Interviewer: The target is an RNA polymerase sigma-70 region 2 domain-containing protein from Bacillaceae.

Target sequence: MKINKQQLYDIITAKDQSAFELFYDQYEVFLYQTVRCQVSTTEEAERILEDTLKSLWNDPSLLNTFKESRLSLLLAKIIYSILFNPLEKMS

Starting minibinder: MSEEERRRFEAFLLEILDIFARNEASPAFIRAVRIFIDYFREAGNEAALAKAREVLEILERRRRRQ

Folding the sequences together gives this model.
Amino acid sequence: MKINKQQLYDIITAKDQSAFELFYDQYEVFLYQTVRCQVSTTEEAERILEDTLKSLWNDPSLLNTFKESRLSLLLAKIIYSILFNPLEKMS
Amino acid sequence: MSEEERRRFEAFLLEILDIFARNEASPAFIRAVRIFIDYFREAGNEAALAKAREVLEILERRRRRQ
């Protein structure tokens, strides 16, 4: 089952760790490869991915940073912002 | 988002597509490519749309032969 943006927001807001793990299982390969293509080492890619996931877990309003409802694309935009503009002033 | 930032983001997505085309055809990659197709169609980026459709066909063909 594909988790959408609203479901992920609700999962994080409720601190539903089991459902968040399901989100991670569905998106981990996509998220990892998105970061990995921009950095030179697996260790760096894993750290950036971990930091991104921690930021989402701590602040679900990050899902509203961009006007995008499609979760894969929204996550790509968030990762792009982290890699090239960590202060979130692009939009 | 400025037009220049949008172009850089779209270039970022194209790099992701190139990597997906070189990898095994996982369901996660195929789902992501289908979303990229919708995005490029809405953005009116015909060149990127054509590229994303090509990558989708490569991945789906590769999956069927697995």

Designer: However plausible, the structures and binding effects discussed here are predictions, not measurements.

Interviewer: Does the binder substitution Y39F retain, exceed or fall short of the starting design's binding?

Designer: It is predicted to retain it. Removing this hydroxyl from helix 2 leaves the binder, as before, without a reliable placement on the target. The starting design remains the incumbent.

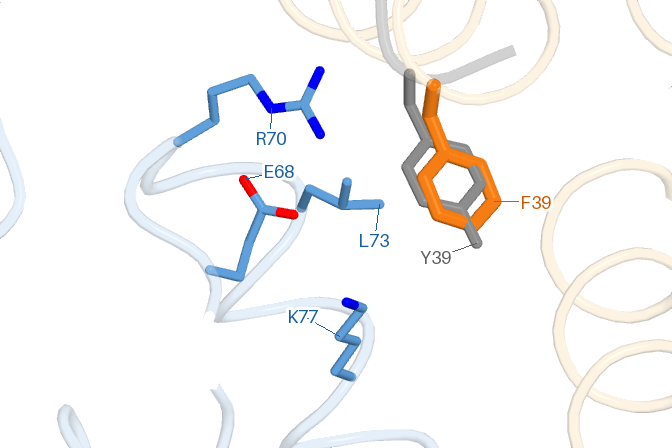
Y39F with target E68, R70, L73 and K77, showing the old side chain in gray, the new in orange and target residues in blue. Each close-up shows one of several predicted models, with close polar atoms joined by dashes; the discussion ignores those that don't recur across predictions.

Interviewer: How would you characterise the effect of R8W with E42R?

Designer: Unfavourable: predicted binding suffers. Helix 1 trades a charge for a bulky ring, and a charge on helix 2 is reversed. Neither design docks convincingly, so contacts cannot explain the decline.

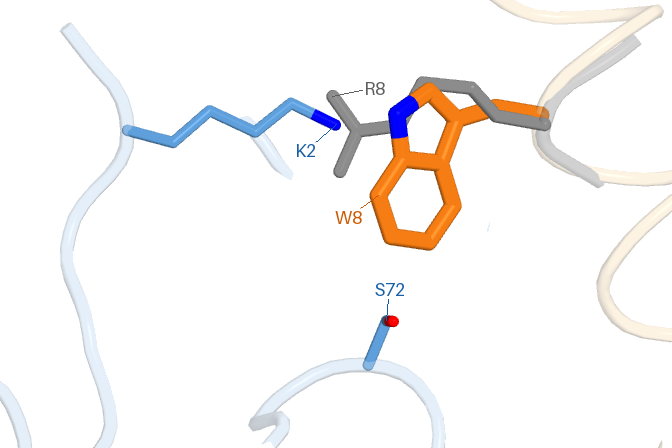
R8W with target K2 and S72, the old binder laid onto the new pose.

Interviewer: Are R8M and I16M together favourable or unfavourable?

Designer: Unfavourable, by prediction. Both put flexible methionines on helix 1, but there is still no dependable interface to interpret. Neither is kept.

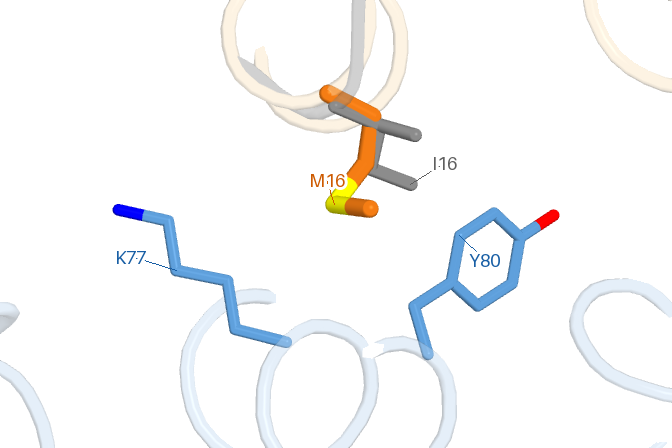
I16M with target K77 and Y80, the old binder laid onto the new pose.

Interviewer: Does F20A make a better or a worse binder?

Designer: A far better one in the prediction, and it becomes the incumbent. The binder now takes a defined position, although its A20, on helix 1, makes no lasting target contact. The large phenylalanine may have obstructed docking or the way the binder's helices fit together.

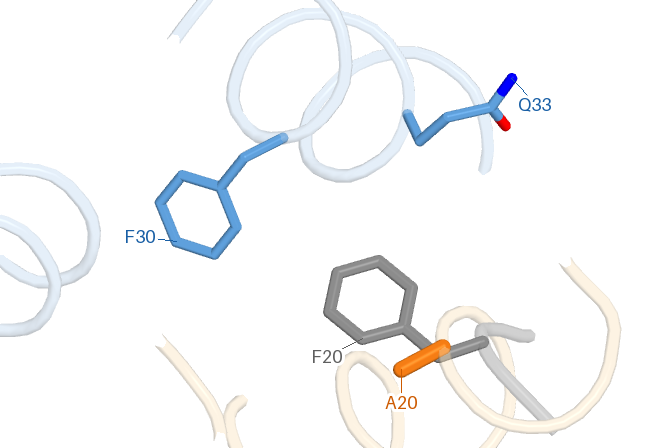
F20A with target F30 and Q33.

Interviewer: Does adding N23Q and F29L enhance binding?

Designer: No, it sharply reduces predicted binding, so both are dropped. In the binder's loop, N23 only grazes target Q33, whereas the longer Q23 packs against it and forms a hydrogen bond. On helix 2, however, F29 lies against target V29, F30 and Q33, while L29 just brushes F30. The lost packing may outweigh the new bond in this design, but neither substitution is isolated.

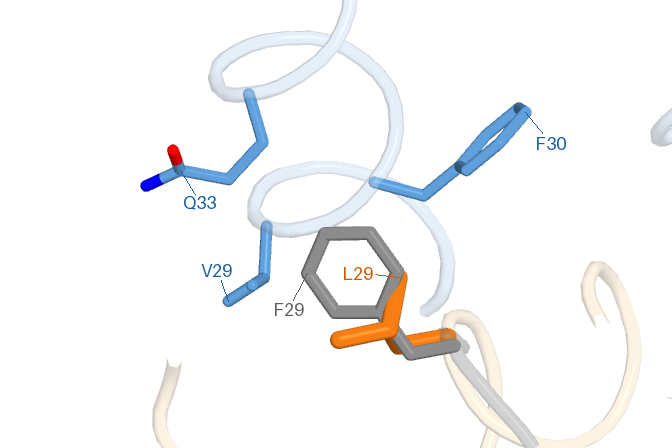
F29L with target V29, F30 and Q33.

Interviewer: Does M1H with A32Q match, exceed or fall short of the incumbent?

Designer: It is predicted to fall far short. Binder position 1 has no stable contact either way. On helix 2, Q32 keeps alanine's contact with target F30 and adds a hydrogen bond to target S72. Elsewhere, binder I35 gains target L73, but binder F9 loses it, binder F29 loses target V29, and binder R31 approaches the likewise positive target K2. The larger residue at 32 may be shifting the interface.

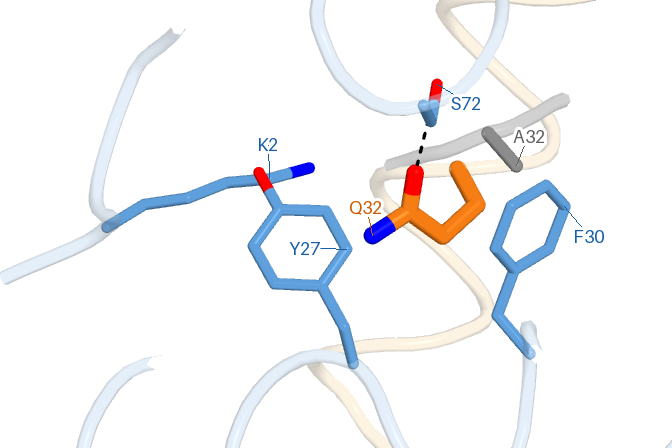
A32Q with target K2, Y27, F30 and S72.

Interviewer: What effect does A25D have?

Designer: A neutral one: modelled binding is about the same. Neither residue at this loop position engages the target steadily, which may explain why the charge is tolerated. Binder A28 and I35 gain packing on target Y27 and L73 respectively, but the incumbent stays.

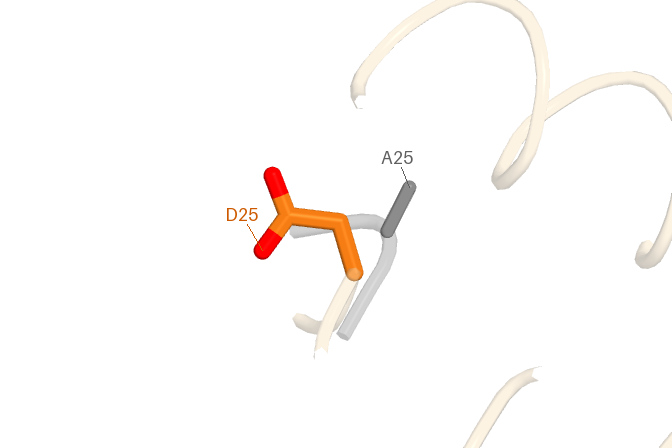
A25D, with no target residue close enough to be drawn.

Interviewer: Is E5N with D38Q favourable or unfavourable?

Designer: Strongly unfavourable for predicted binding, and the binder loses its defined placement. E5 on helix 1 only skims target Y80, as D38 on helix 2 does target R70. Such light contacts do not explain the loss, though removing two negative charges could affect electrostatic attraction or helix stability.

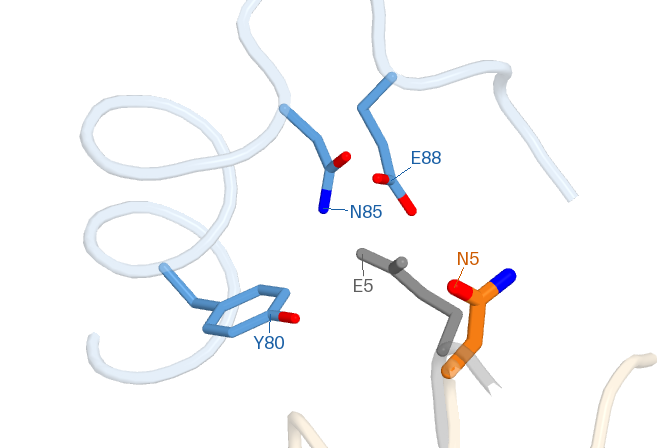
E5N with target Y80, N85 and E88, the variant laid onto the earlier pose.

Interviewer: Do F9Y and F29Y give a better or a worse binder?

Designer: A far worse one, as computed, with no reliable docking. In the incumbent, F9 on helix 1 rests against target L73, A76, K77 and Y80, and F29 on helix 2 against target V29, F30 and Q33. A hydroxyl is costly to bury without a partner, which could be the trouble at either site.

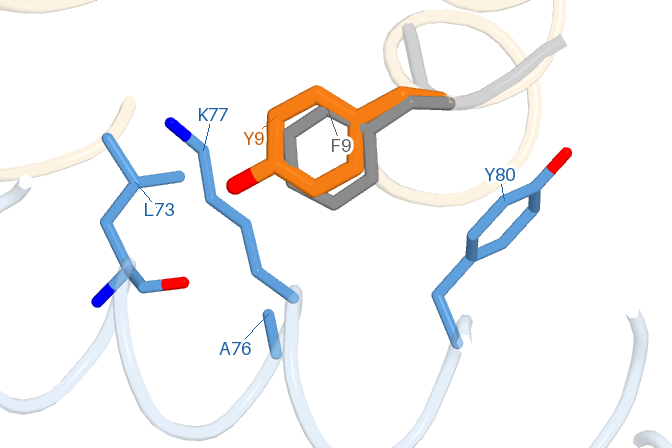
F9Y with target L73, A76, K77 and Y80, the variant laid onto the earlier pose.

Interviewer: Does F12Y with Y39W enhance binding?

Designer: No, predicted binding drops steeply and the placement becomes uncertain. F12 on helix 1 nestles among target T34, Q38, A76, Y80 and F84, while Y39 on helix 2 leans on target L73. The added hydroxyl or the larger ring may not fit.

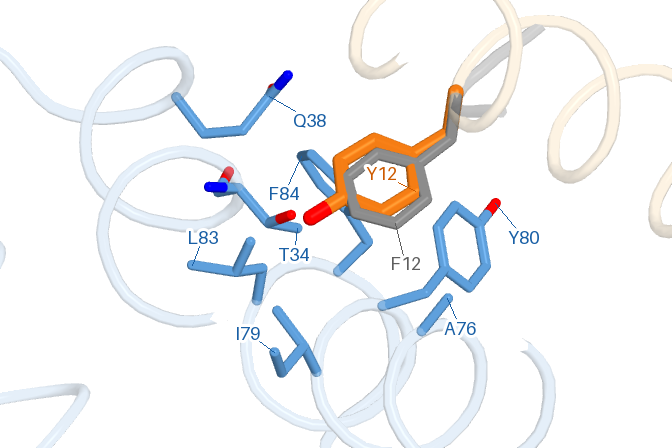
F12Y with target T34, Q38, A76, I79, Y80, L83 and F84, the variant laid onto the earlier pose.

Interviewer: Does F12G with R31Y retain, exceed or fall short of the incumbent's binding?

Designer: It falls far short in the prediction, without a trustworthy pose. Glycine removes the binder's F12 ring and tends to destabilise helices. On helix 2, tyrosine replaces an arginine that lies against target K2 and hydrogen-bonds to the backbone of target Q26. Either change could be responsible.

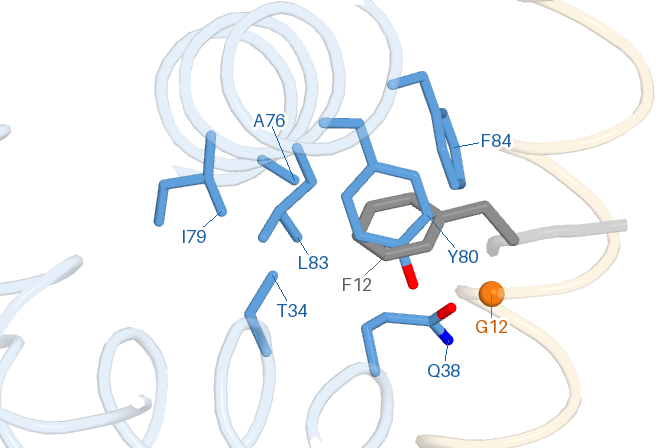
F12G with target T34, Q38, A76, I79, Y80, L83 and F84.

Interviewer: How do S26D and A28S affect binding?

Designer: Favourably: predicted binding improves, and both join F20A in the incumbent. In the binder's loop, D26 packs against target V29, which serine hardly reaches. On helix 2, A28 only brushes target Q26, Y27 and F30, whereas S28 settles against Y27 and F30 and hydrogen-bonds to the F30 backbone. Binder I35 also gains target L73. Serine plausibly supplies a bond with little added bulk, though the gain belongs to the pair.

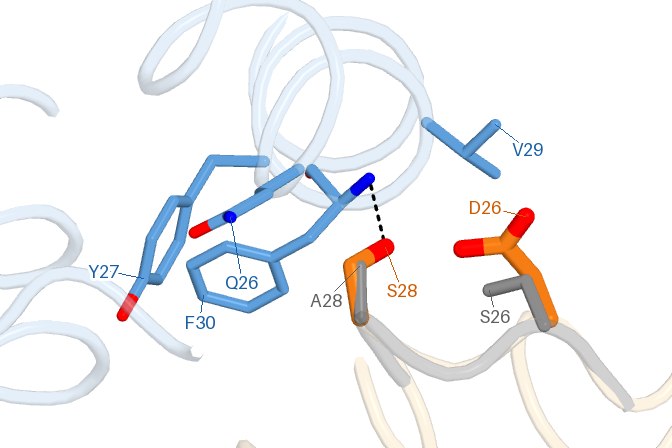
A28S and S26D with target Q26, Y27, V29 and F30.

Interviewer: Are F9L and I16M favourable or unfavourable?

Designer: Very unfavourable, by prediction, and the docking is no longer dependable. Both alter helix 1, where F9 meets target L73, A76, K77 and Y80, and I16 meets target F30 and T34. The replacements are still hydrophobic, which suggests that shape matters at one or both positions.

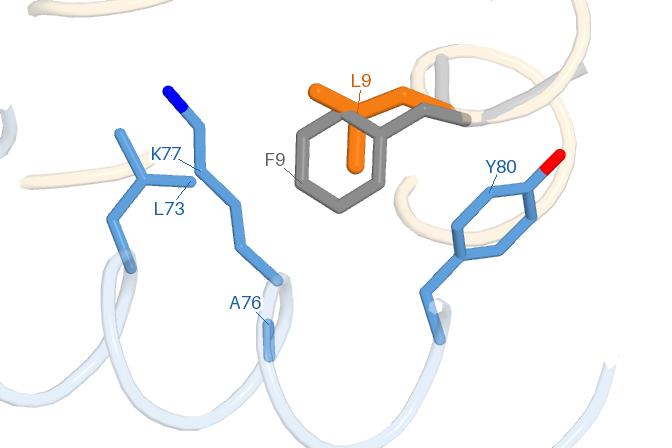
F9L with target L73, A76, K77 and Y80, the variant laid onto the earlier pose.

Interviewer: Does F29L with I35Q make the binder better or worse?

Designer: Better, as modelled, and both helix 2 substitutions are carried forward. Binder Q35 keeps isoleucine's contacts with target R70 and L73, adds target S72, and hydrogen-bonds to the backbone of S72 and L73, a role an amide suits. Binder L29 gives up target Q33 but holds V29 and F30, more than it manages alongside N23Q. Leucine's fit therefore seems to depend on its surroundings, and the new bonds are a likely but unproven source of the gain.

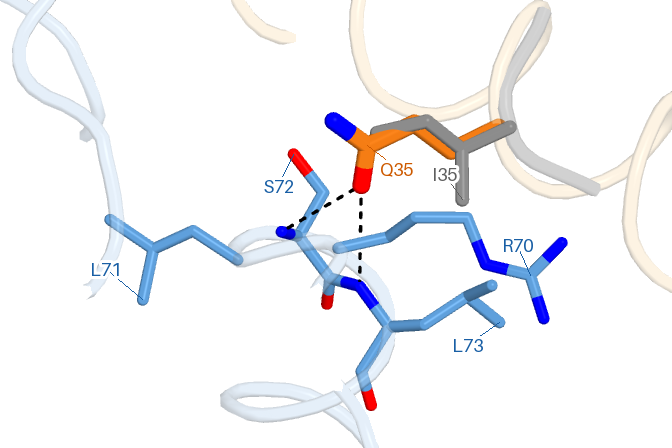
I35Q with target R70, L71, S72 and L73.

Interviewer: Do I19T and R31Q enhance binding?

Designer: No, predicted binding is essentially unaltered, and the incumbent stays. On helix 1, the smaller T19 keeps target Q33 but loses C37. Binder Q31 still lies against target K2 and exchanges arginine's hydrogen bond to the target Q26 backbone for bonds to target Y27 and S72. The changes may offset each other, or both may matter little.

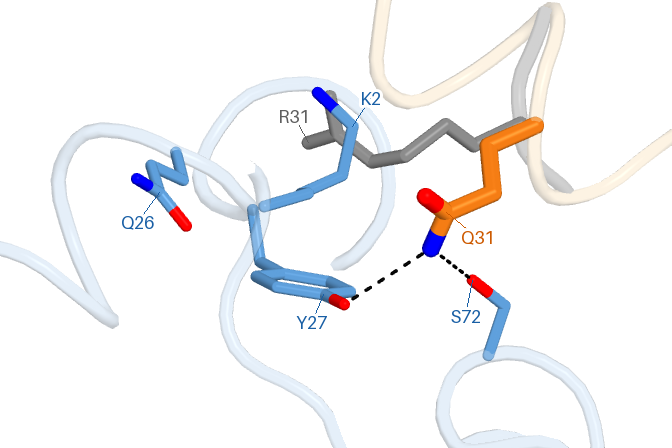
R31Q with target K2, Q26, Y27 and S72.

Interviewer: Does D26Y retain, exceed or fall short of the incumbent's binding?

Designer: It is expected to retain it, and is not adopted. Aspartate and tyrosine both rest against target V29, suggesting that this loop position does not need a negative charge.

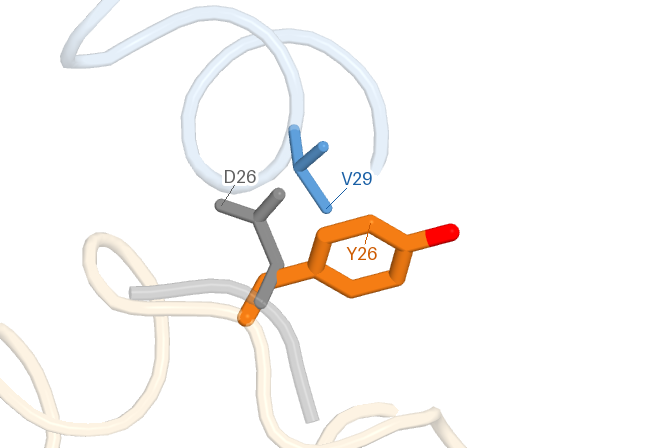
D26Y with target V29.

Interviewer: Which design is best overall?

Designer: The one carrying F20A, S26D, A28S, F29L and I35Q. Its predicted binding is far better than the starting design's, and its interface is modelled with confidence.

Final sequence: MSEEERRRFEAFLLEILDIAARNEADPSLIRAVRQFIDYFREAGNEAALAKAREVLEILERRRRRQ

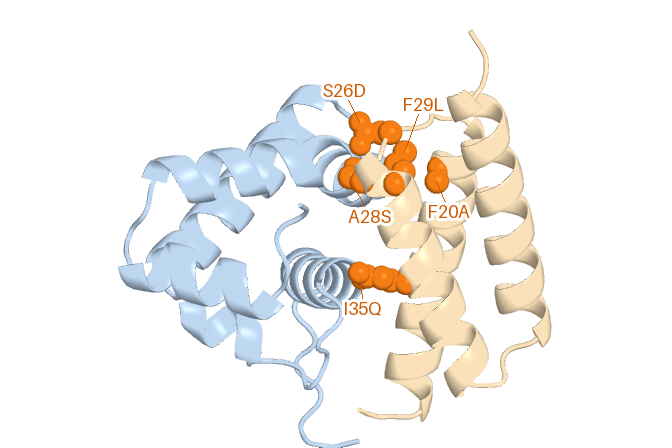
The final complex, with the target pale blue, the binder pale orange and side chains that differ from the start as orange spheres.

Interviewer: What does this target want from a binder?

Designer: The predictions favour a closely fitted hydrophobic face. On helix 1, F9 covers target K77 and Y80, F12 sits among target T34, Q38, A76, Y80, L83 and F84, and I16 meets target T34. On helix 2, L29, A32 and F36 gather around target F30, while F36 and Y39 cover target L73. Binder position 20 does far better with alanine than phenylalanine.

They also favour polar side chains that reach the target's backbone: binder S28 to target F30, and binder Q35 to target S72 and L73. Binder E15 adds a hydrogen bond to target Q38, and binder E42 a salt bridge to target R70. Binder positions 19, 25, 26 and 31 appear to allow some variation.

The predictions argue against replacing binder F9 or F12, enlarging A32, or removing the charges at E5 and D38, although each of those warnings comes from paired substitutions.